# Shaping a nanobody against a CarD-like protein

The target was a CarD-like/TRCF domain-containing protein from Lachnospiraceae.

Target sequence: MFQKKQYIYSETQGVCRVDNIVTLKTKKRAPVQYYVLQSVFEPQQVSYIPVSGHKVELRELFSTEEAKRLDKSELAKKDYKIQDAVDFVLNREKGKDGTSN

Starting nanobody, numbered sequentially rather than by an antibody scheme: EVQLVESGGGVVQPGGSLRLSCAASGFTFDDYSMSWVRQAPGKGPEWVSSIFGNGGGTLYADSVKGRFTISRDNSKNTLYLQMNSLRPEDTALYYCARDPSPDMITIRGGGGDHSSQGTLVTVSS

Modelled complex:
Amino acid sequence: MFQKKQYIYSETQGVCRVDNIVTLKTKKRAPVQYYVLQSVFEPQQVSYIPVSGHKVELRELFSTEEAKRLDKSELAKKDYKIQDAVDFVLNREKGKDGTSN
Amino acid sequence: EVQLVESGGGVVQPGGSLRLSCAASGFTFDDYSMSWVRQAPGKGPEWVSSIFGNGGGTLYADSVKGRFTISRDNSKNTLYLQMNSLRPEDTALYYCARDPSPDMITIRGGGGDHSSQGTLVTVSS
């Protein structure tokens, strides 16, 4: 289970920060816990996803070693979210000012 | 193929009501959260409301709380927005969207990964 303020990787959202874990009531069932995720590269985007039973894959953010291996790999070329996560782990966000993709 | 087709827009006086519908096809409707988004002339998209796939949870923008009600009928693959106590600032193109991921509601940003064309709601005397 991920913790508040942890950075994680979502297969659909890319690198996110766990801003909070909240409990919401449902009509006929026990209250359900949700991660509140903020996208790192789309900071205005905030999402709610169930802590368990979610269909979208969530995983721990890439290690430095994984990021180096994935850097400019075929996977990262096919999926911009992977290269964004690599750049985030390797602390490369300098190009944001001059590039938009 | 994902399709979303909305209806129910029109011209209404301040204080009036409208009900928007959005018919969905091409995906397992119950698995996805759905949202209403609006775009006023010259403005960017504004999230209005979302509902989880099981019909249990709903979220609303502060600007519409207490006036708008989102609902869905999973047996008919249809999303609804009941809009009451309409104000001139509610004038916008309204469209429905599927959230980009199953089991999620996205409450900021431009909407989902598939959206309808939109229906114009004009609130004017």

All structures and effects on binding described here were computed predictions, never measured at the bench.

## CDR2 and CDR3 around target Tyr48 and Lys55

The first variant, F52Y+D103L, ranked worse than the starting nanobody, which remained the working design. Originally, binder Phe52 in CDR2 lay against target Tyr34 and Tyr48, while Asp103 in CDR3 rested on target Lys55 and hydrogen-bonded to its backbone. Leucine could not supply that side-chain bond, but the variant had no reliable pose, and neither mutation could be singled out.

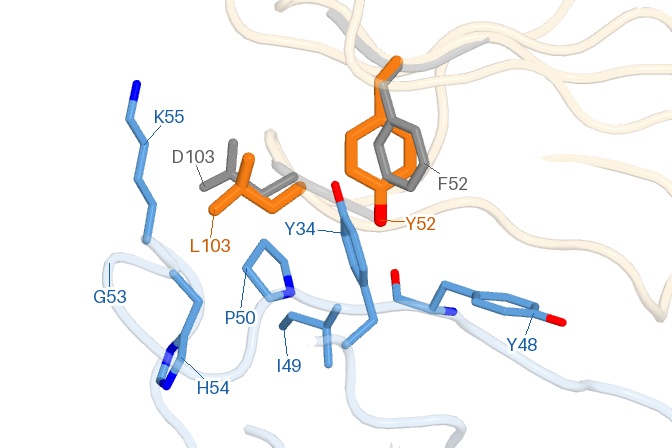
F52Y+D103L near target Tyr34, Tyr48 and Lys55, with old side chains in gray, new ones in orange and target residues in blue. In every panel, a dashed line is a polar contact in that particular model; the text follows the consensus of the predictions, so the two can differ.

L59I+D103I was predicted to bind more weakly. Binder Leu59 in CDR2 had leaned on target Tyr48, and isoleucine moved its branch point toward the backbone, while position 103 again lost its charge. Where the new side chains sat was uncertain.

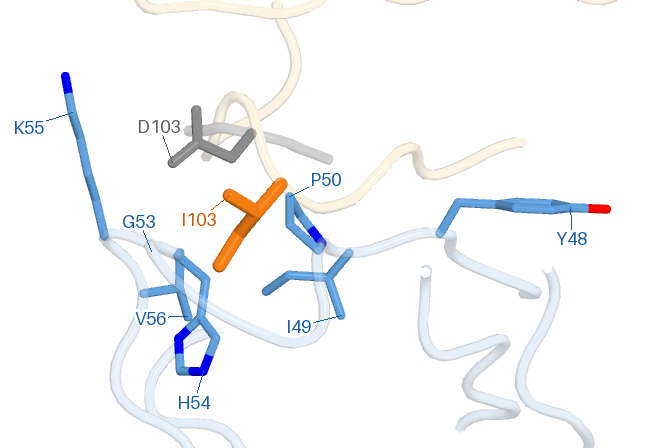
D103I beside target Pro50, Gly53 and Lys55.

The calculation disfavored I105F+I107L. These CDR3 isoleucines had paired backbone to backbone with a target strand, Ile105 with target Tyr48 and Ile107 with target Val46, and Ile107 also nestled against Tyr48. No dependable pose emerged, although both replacements were hydrophobic, so side-chain shape may have mattered for the pairing.

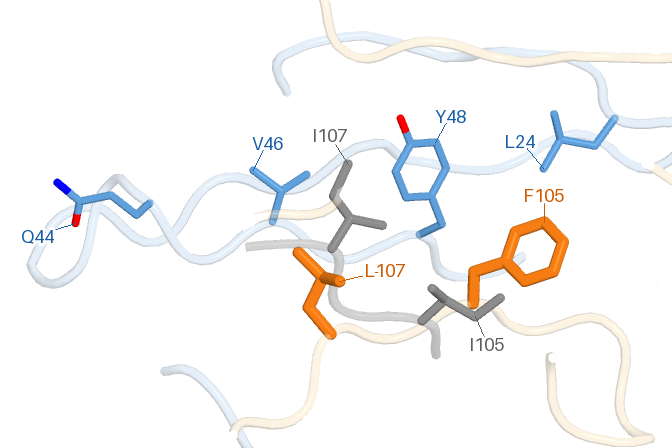
I105F+I107L alongside target Leu24, Val46 and Tyr48.

N54S was predicted to be neutral and was not kept. Binder Asn54 in CDR2 had no consistent target partner, which might explain why a smaller polar residue mattered little, though the variant's placement was uncertain.

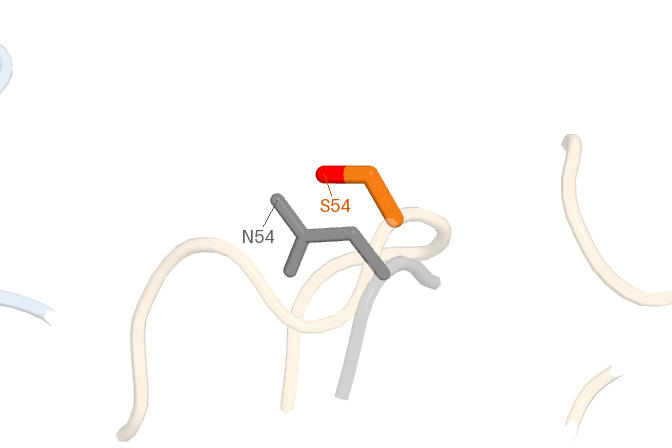
N54S, with no target residue near enough to be drawn.

Next came T106Y+R108L, which ranked worse. Binder Thr106 in CDR3 had sat against target Gln45 and hydrogen-bonded to Ser47, while framework Arg108 only grazed target Gln44 and Gln45. Tyrosine may have been too bulky beside that strand, but without a trustworthy pose this could not be separated from the loss of arginine.

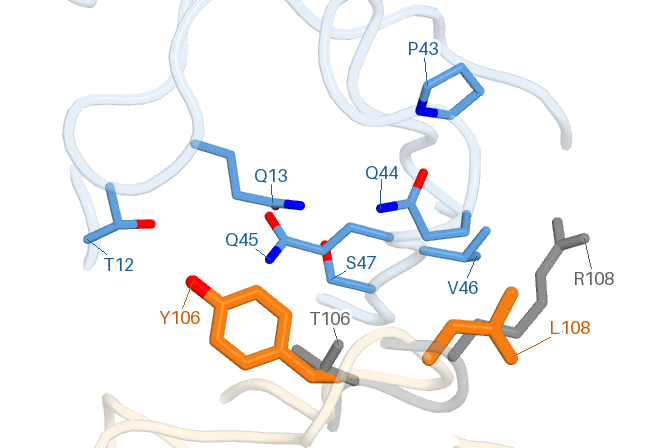
T106Y+R108L near target Gln44, Gln45 and Ser47.

F52I+P102R was predicted to be deleterious. It removed the binder's aromatic ring from target Tyr34 and Tyr48, and put a positive charge where CDR3 Pro102 had met target Lys55. Poorer packing and charge repulsion were both plausible, but the variant could not be placed reliably.

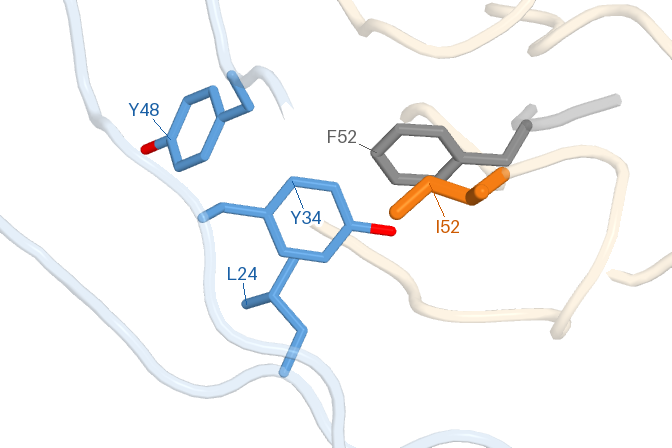
F52I beside target Leu24, Tyr34 and Tyr48.

F52I+P102I was disfavored as well. Its pose was also unresolved, yet this time no charge had been added near target Lys55. That pointed toward what both variants had given up: the binder's phenylalanine ring, its rigid proline, or both.

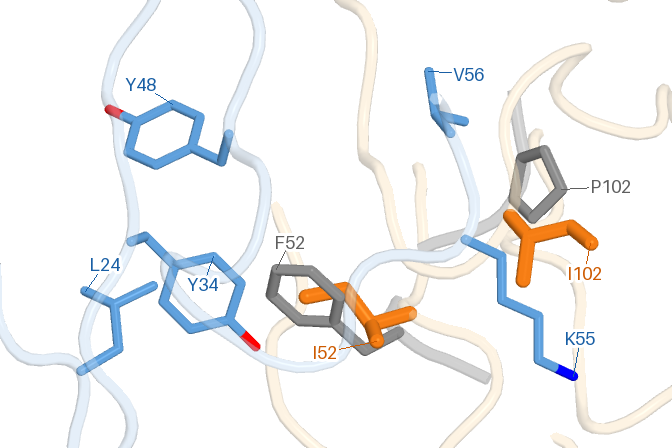
F52I+P102I with target Tyr34, Tyr48 and Lys55.

## The CDR2 turn and the CDR3 strand

With G55L, the ranking stayed about the same, and the working design was unchanged. Binder Gly55 in CDR2 had only brushed target Lys27, whereas leucine skimmed Thr26, Lys27, Tyr34 and Pro50. There seemed to be room for a side chain, but leucine found no snug fit.

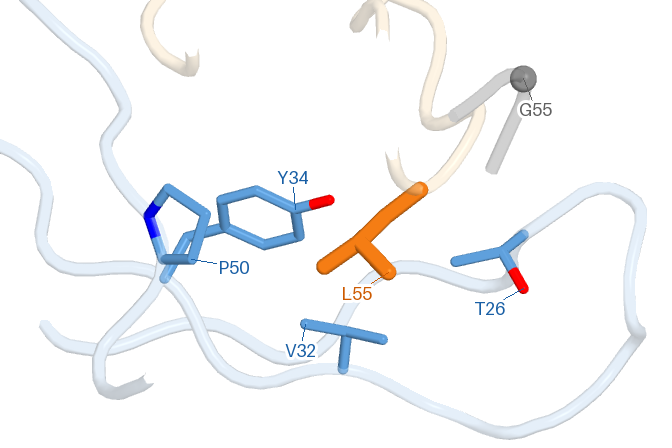
G55L near target Thr26, Tyr34 and Pro50.

L59Q+T106P was predicted to bind more weakly. Glutamine put a polar group where the binder's leucine had covered target Tyr48. Proline removed the hydroxyl suited to target Ser47 and constrained the backbone between the binder's two strand-pairing residues. Either could have hurt, and no clear pose settled the matter.

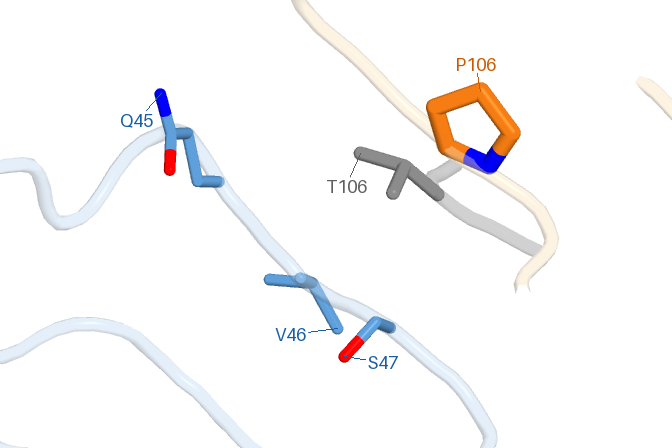
T106P beside target Gln45, Val46 and Ser47.

On its own, D103Y ranked worse. The binder's aspartate had bonded to the backbone of target Lys55, while the tyrosine's contacts could not be established. Here the cost belonged to one position, suggesting that a small acidic residue suited the lysine's surroundings better than a large neutral one.

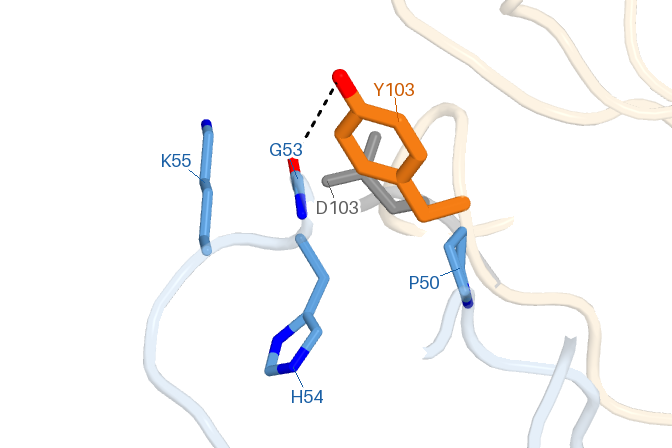
D103Y near target Pro50, His54 and Lys55.

G55S+S101A ranked better and became the working design. Where glycine had made only glancing contact, binder Ser55 hydrogen-bonded to target Tyr34. In CDR3, Ala101 gave up serine's packing and hydrogen bond with target Thr12 and lightly touched Val56 instead. The bond from binder Asp103 to target Lys55 disappeared too. The new bond to Tyr34 may have outweighed these losses, but neither mutation was tested alone.

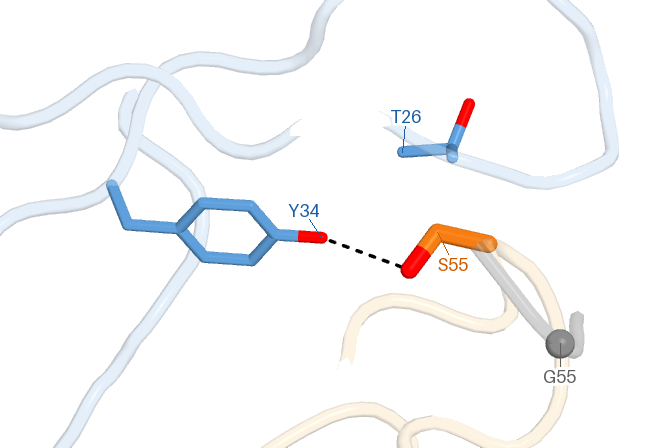
G55S beside target Thr26 and Tyr34.

Against this new working design, N54S+M104A was predicted to be deleterious. Binder Met104 in CDR3 had pressed against target Ile49, while Asn54 still lacked a steady partner. The variant's pose was uncertain, but since N54S had earlier been neutral, the smaller hydrophobic surface at position 104 was the likelier cause.

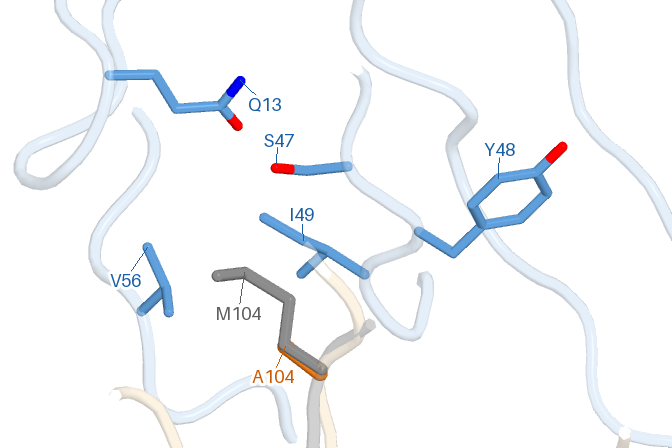
M104A near target Gln13, Ile49 and Val56.

F52V+L59Y ranked far worse. Binder Phe52 and Leu59 had together covered a patch formed by target Leu24, Tyr34 and Tyr48. Shrinking one and enlarging the other probably spoiled that fit, although no reliable arrangement was available to show how.

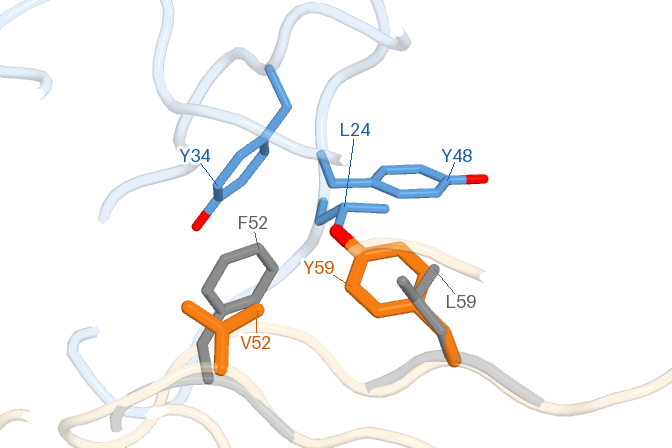
F52V+L59Y facing target Leu24, Tyr34 and Tyr48.

S55Y+T106D was strongly disfavored by the calculation. Tyrosine carried its hydroxyl much farther out than the binder serine that had bonded to target Tyr34, and aspartate brought a charge where threonine had lain against target Gln45. With the pose unresolved, both remained possible causes.

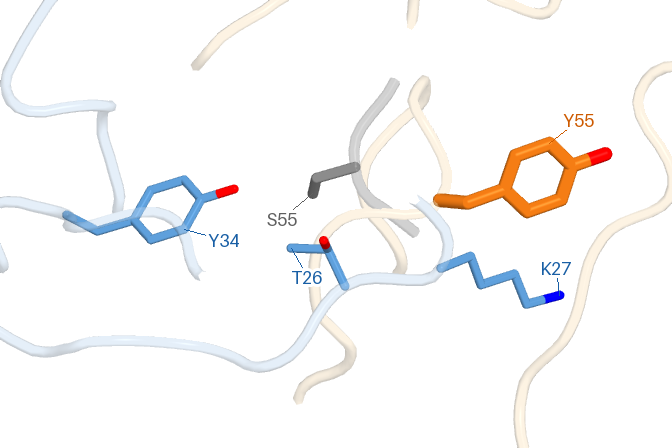
S55Y near target Thr26, Lys27 and Tyr34.

## Along the target from Gln44 to Ile49

M104V+G109P was predicted to bind much more tightly and became the working design. Binder Val104 kept methionine's contact with target Ile49 and added Val56. Framework Pro109 settled against target Gln44, where glycine had made no lasting contact, and binder Pro102 regained its packing with target Lys55. Valine generally favors extended backbones and proline limits flexibility, so the pair may also have steadied the binder's strand, though their separate shares were unknown.

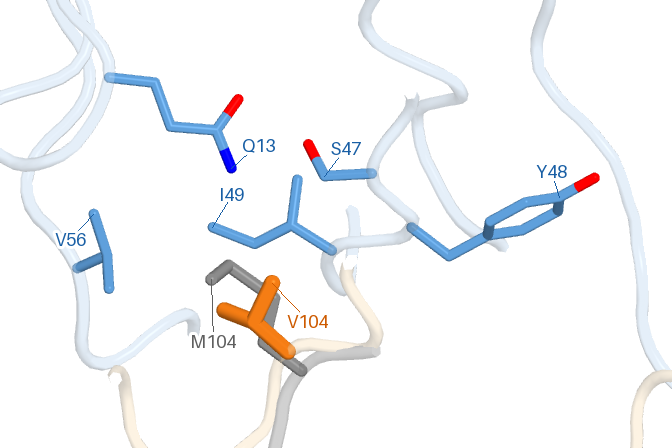
M104V among target Gln13, Ile49 and Val56.

The single mutation I107M ranked far worse. Binder Ile107 had combined a backbone bond to target Val46 with packing against Tyr48, whereas the methionine variant could not be positioned with confidence. Since methionine offered the same backbone groups, isoleucine's compact, beta-branched shape was probably what mattered.

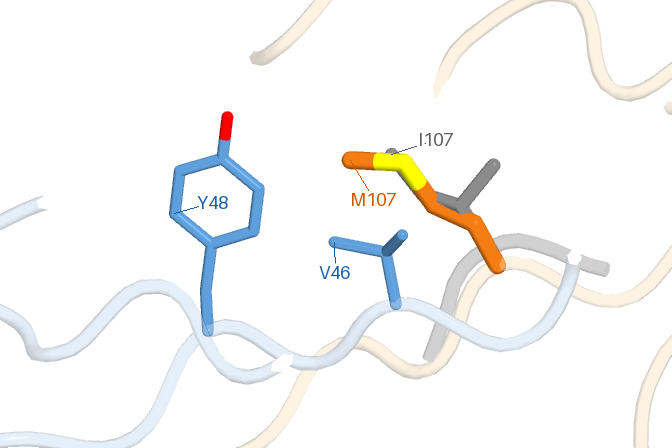
I107M beside target Val46 and Tyr48.

## Around target Leu24, Arg29 and Pro50

G57A was predicted to be beneficial and joined the working design. Binder Gly57 in CDR2 had made only faint contact with target Lys25 and Thr26, while alanine tucked against Leu24. One added methyl group apparently extended the hydrophobic contact that binder Leu59 already made there.

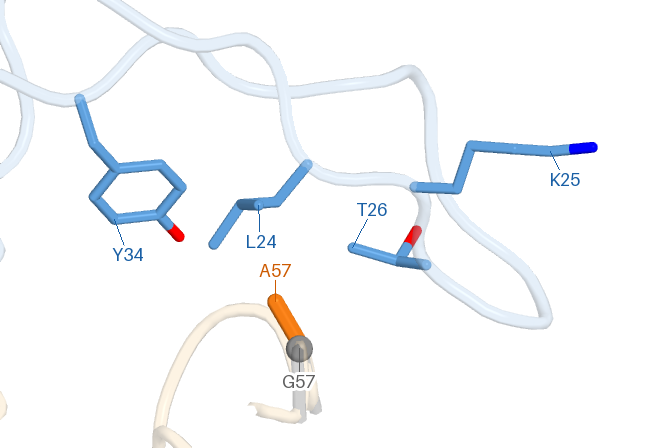
G57A near target Leu24, Lys25 and Thr26.

N54H+D103Y was predicted to bind much more weakly and was set aside. By then, binder Asn54 had a hydrogen bond involving backbone with target Arg29, and histidine found no steady partner. Binder Asp103 had rested on target Pro50, whereas tyrosine lay against Lys55. That lysine lost its salt bridge with binder Asp31 in CDR1 and its contact with Pro102, although binder Thr106 recovered its bond to target Ser47. Tyrosine may have disturbed the lysine's partnerships, consistent with its earlier result alone, but histidine could have contributed.

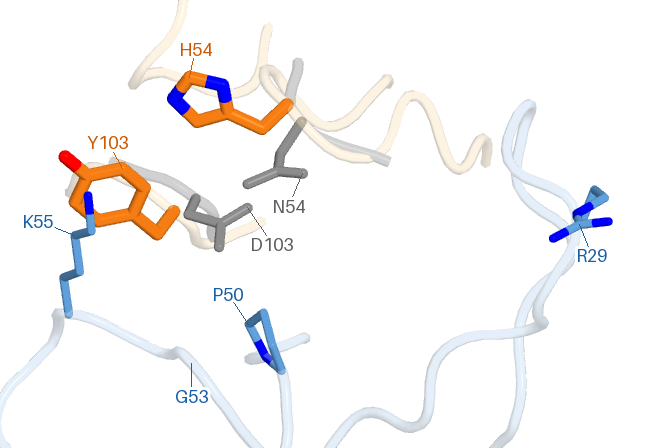
N54H+D103Y with target Arg29, Pro50 and Lys55.

## The whole interface

The best design overall carried G55S+G57A+S101A+M104V+G109P. It ranked far better than the starting nanobody, and its interface was predicted with confidence.

Final sequence: EVQLVESGGGVVQPGGSLRLSCAASGFTFDDYSMSWVRQAPGKGPEWVSSIFGNSGATLYADSVKGRFTISRDNSKNTLYLQMNSLRPEDTALYYCARDPAPDVITIRPGGGDHSSQGTLVTVSS

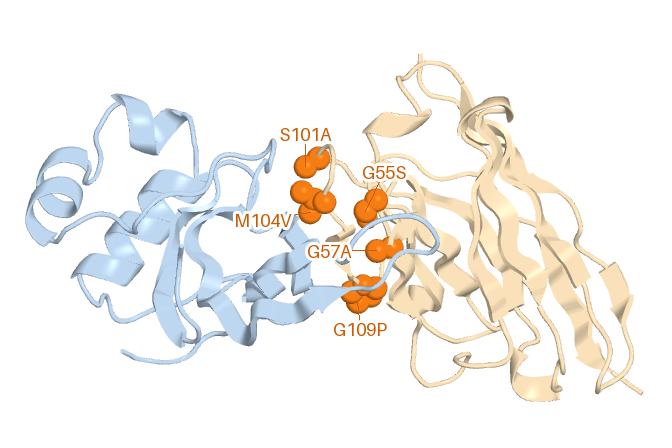
The final complex, with the target in pale blue, the binder in pale orange and side chains that differ from the start as orange spheres.

So what did this target want from a binder? The predictions favored a CDR3 that paired with target Val46 and Tyr48 through the backbones of binder Ile107 and Ile105. Around that pairing they favored compact side chains: Val104 against target Ile49 and Val56, Thr106 against target Gln45, and Pro109 against target Gln44, with the valine and proline supported only as a pair.

In CDR2, they favored aromatic Phe52, aliphatic Leu59 and small Ala57 over the target's Leu24, Tyr34 and Tyr48 patch. Binder Ser55, which arrived together with Ala101, offered a short polar partner for Tyr34, and binder Asn54 bonded to target Arg29. Near target Lys55, the preferred binder kept acidic Asp31 and Asp103 along with Pro102.

The clearest things to avoid in the binder, each disfavored alone, were methionine at 107 and tyrosine at 103. With less certainty, because those mutations came in pairs, the predictions also argued against aliphatic residues at 52 or 103, alanine at 104, and replacing Leu59, Pro102 or Thr106.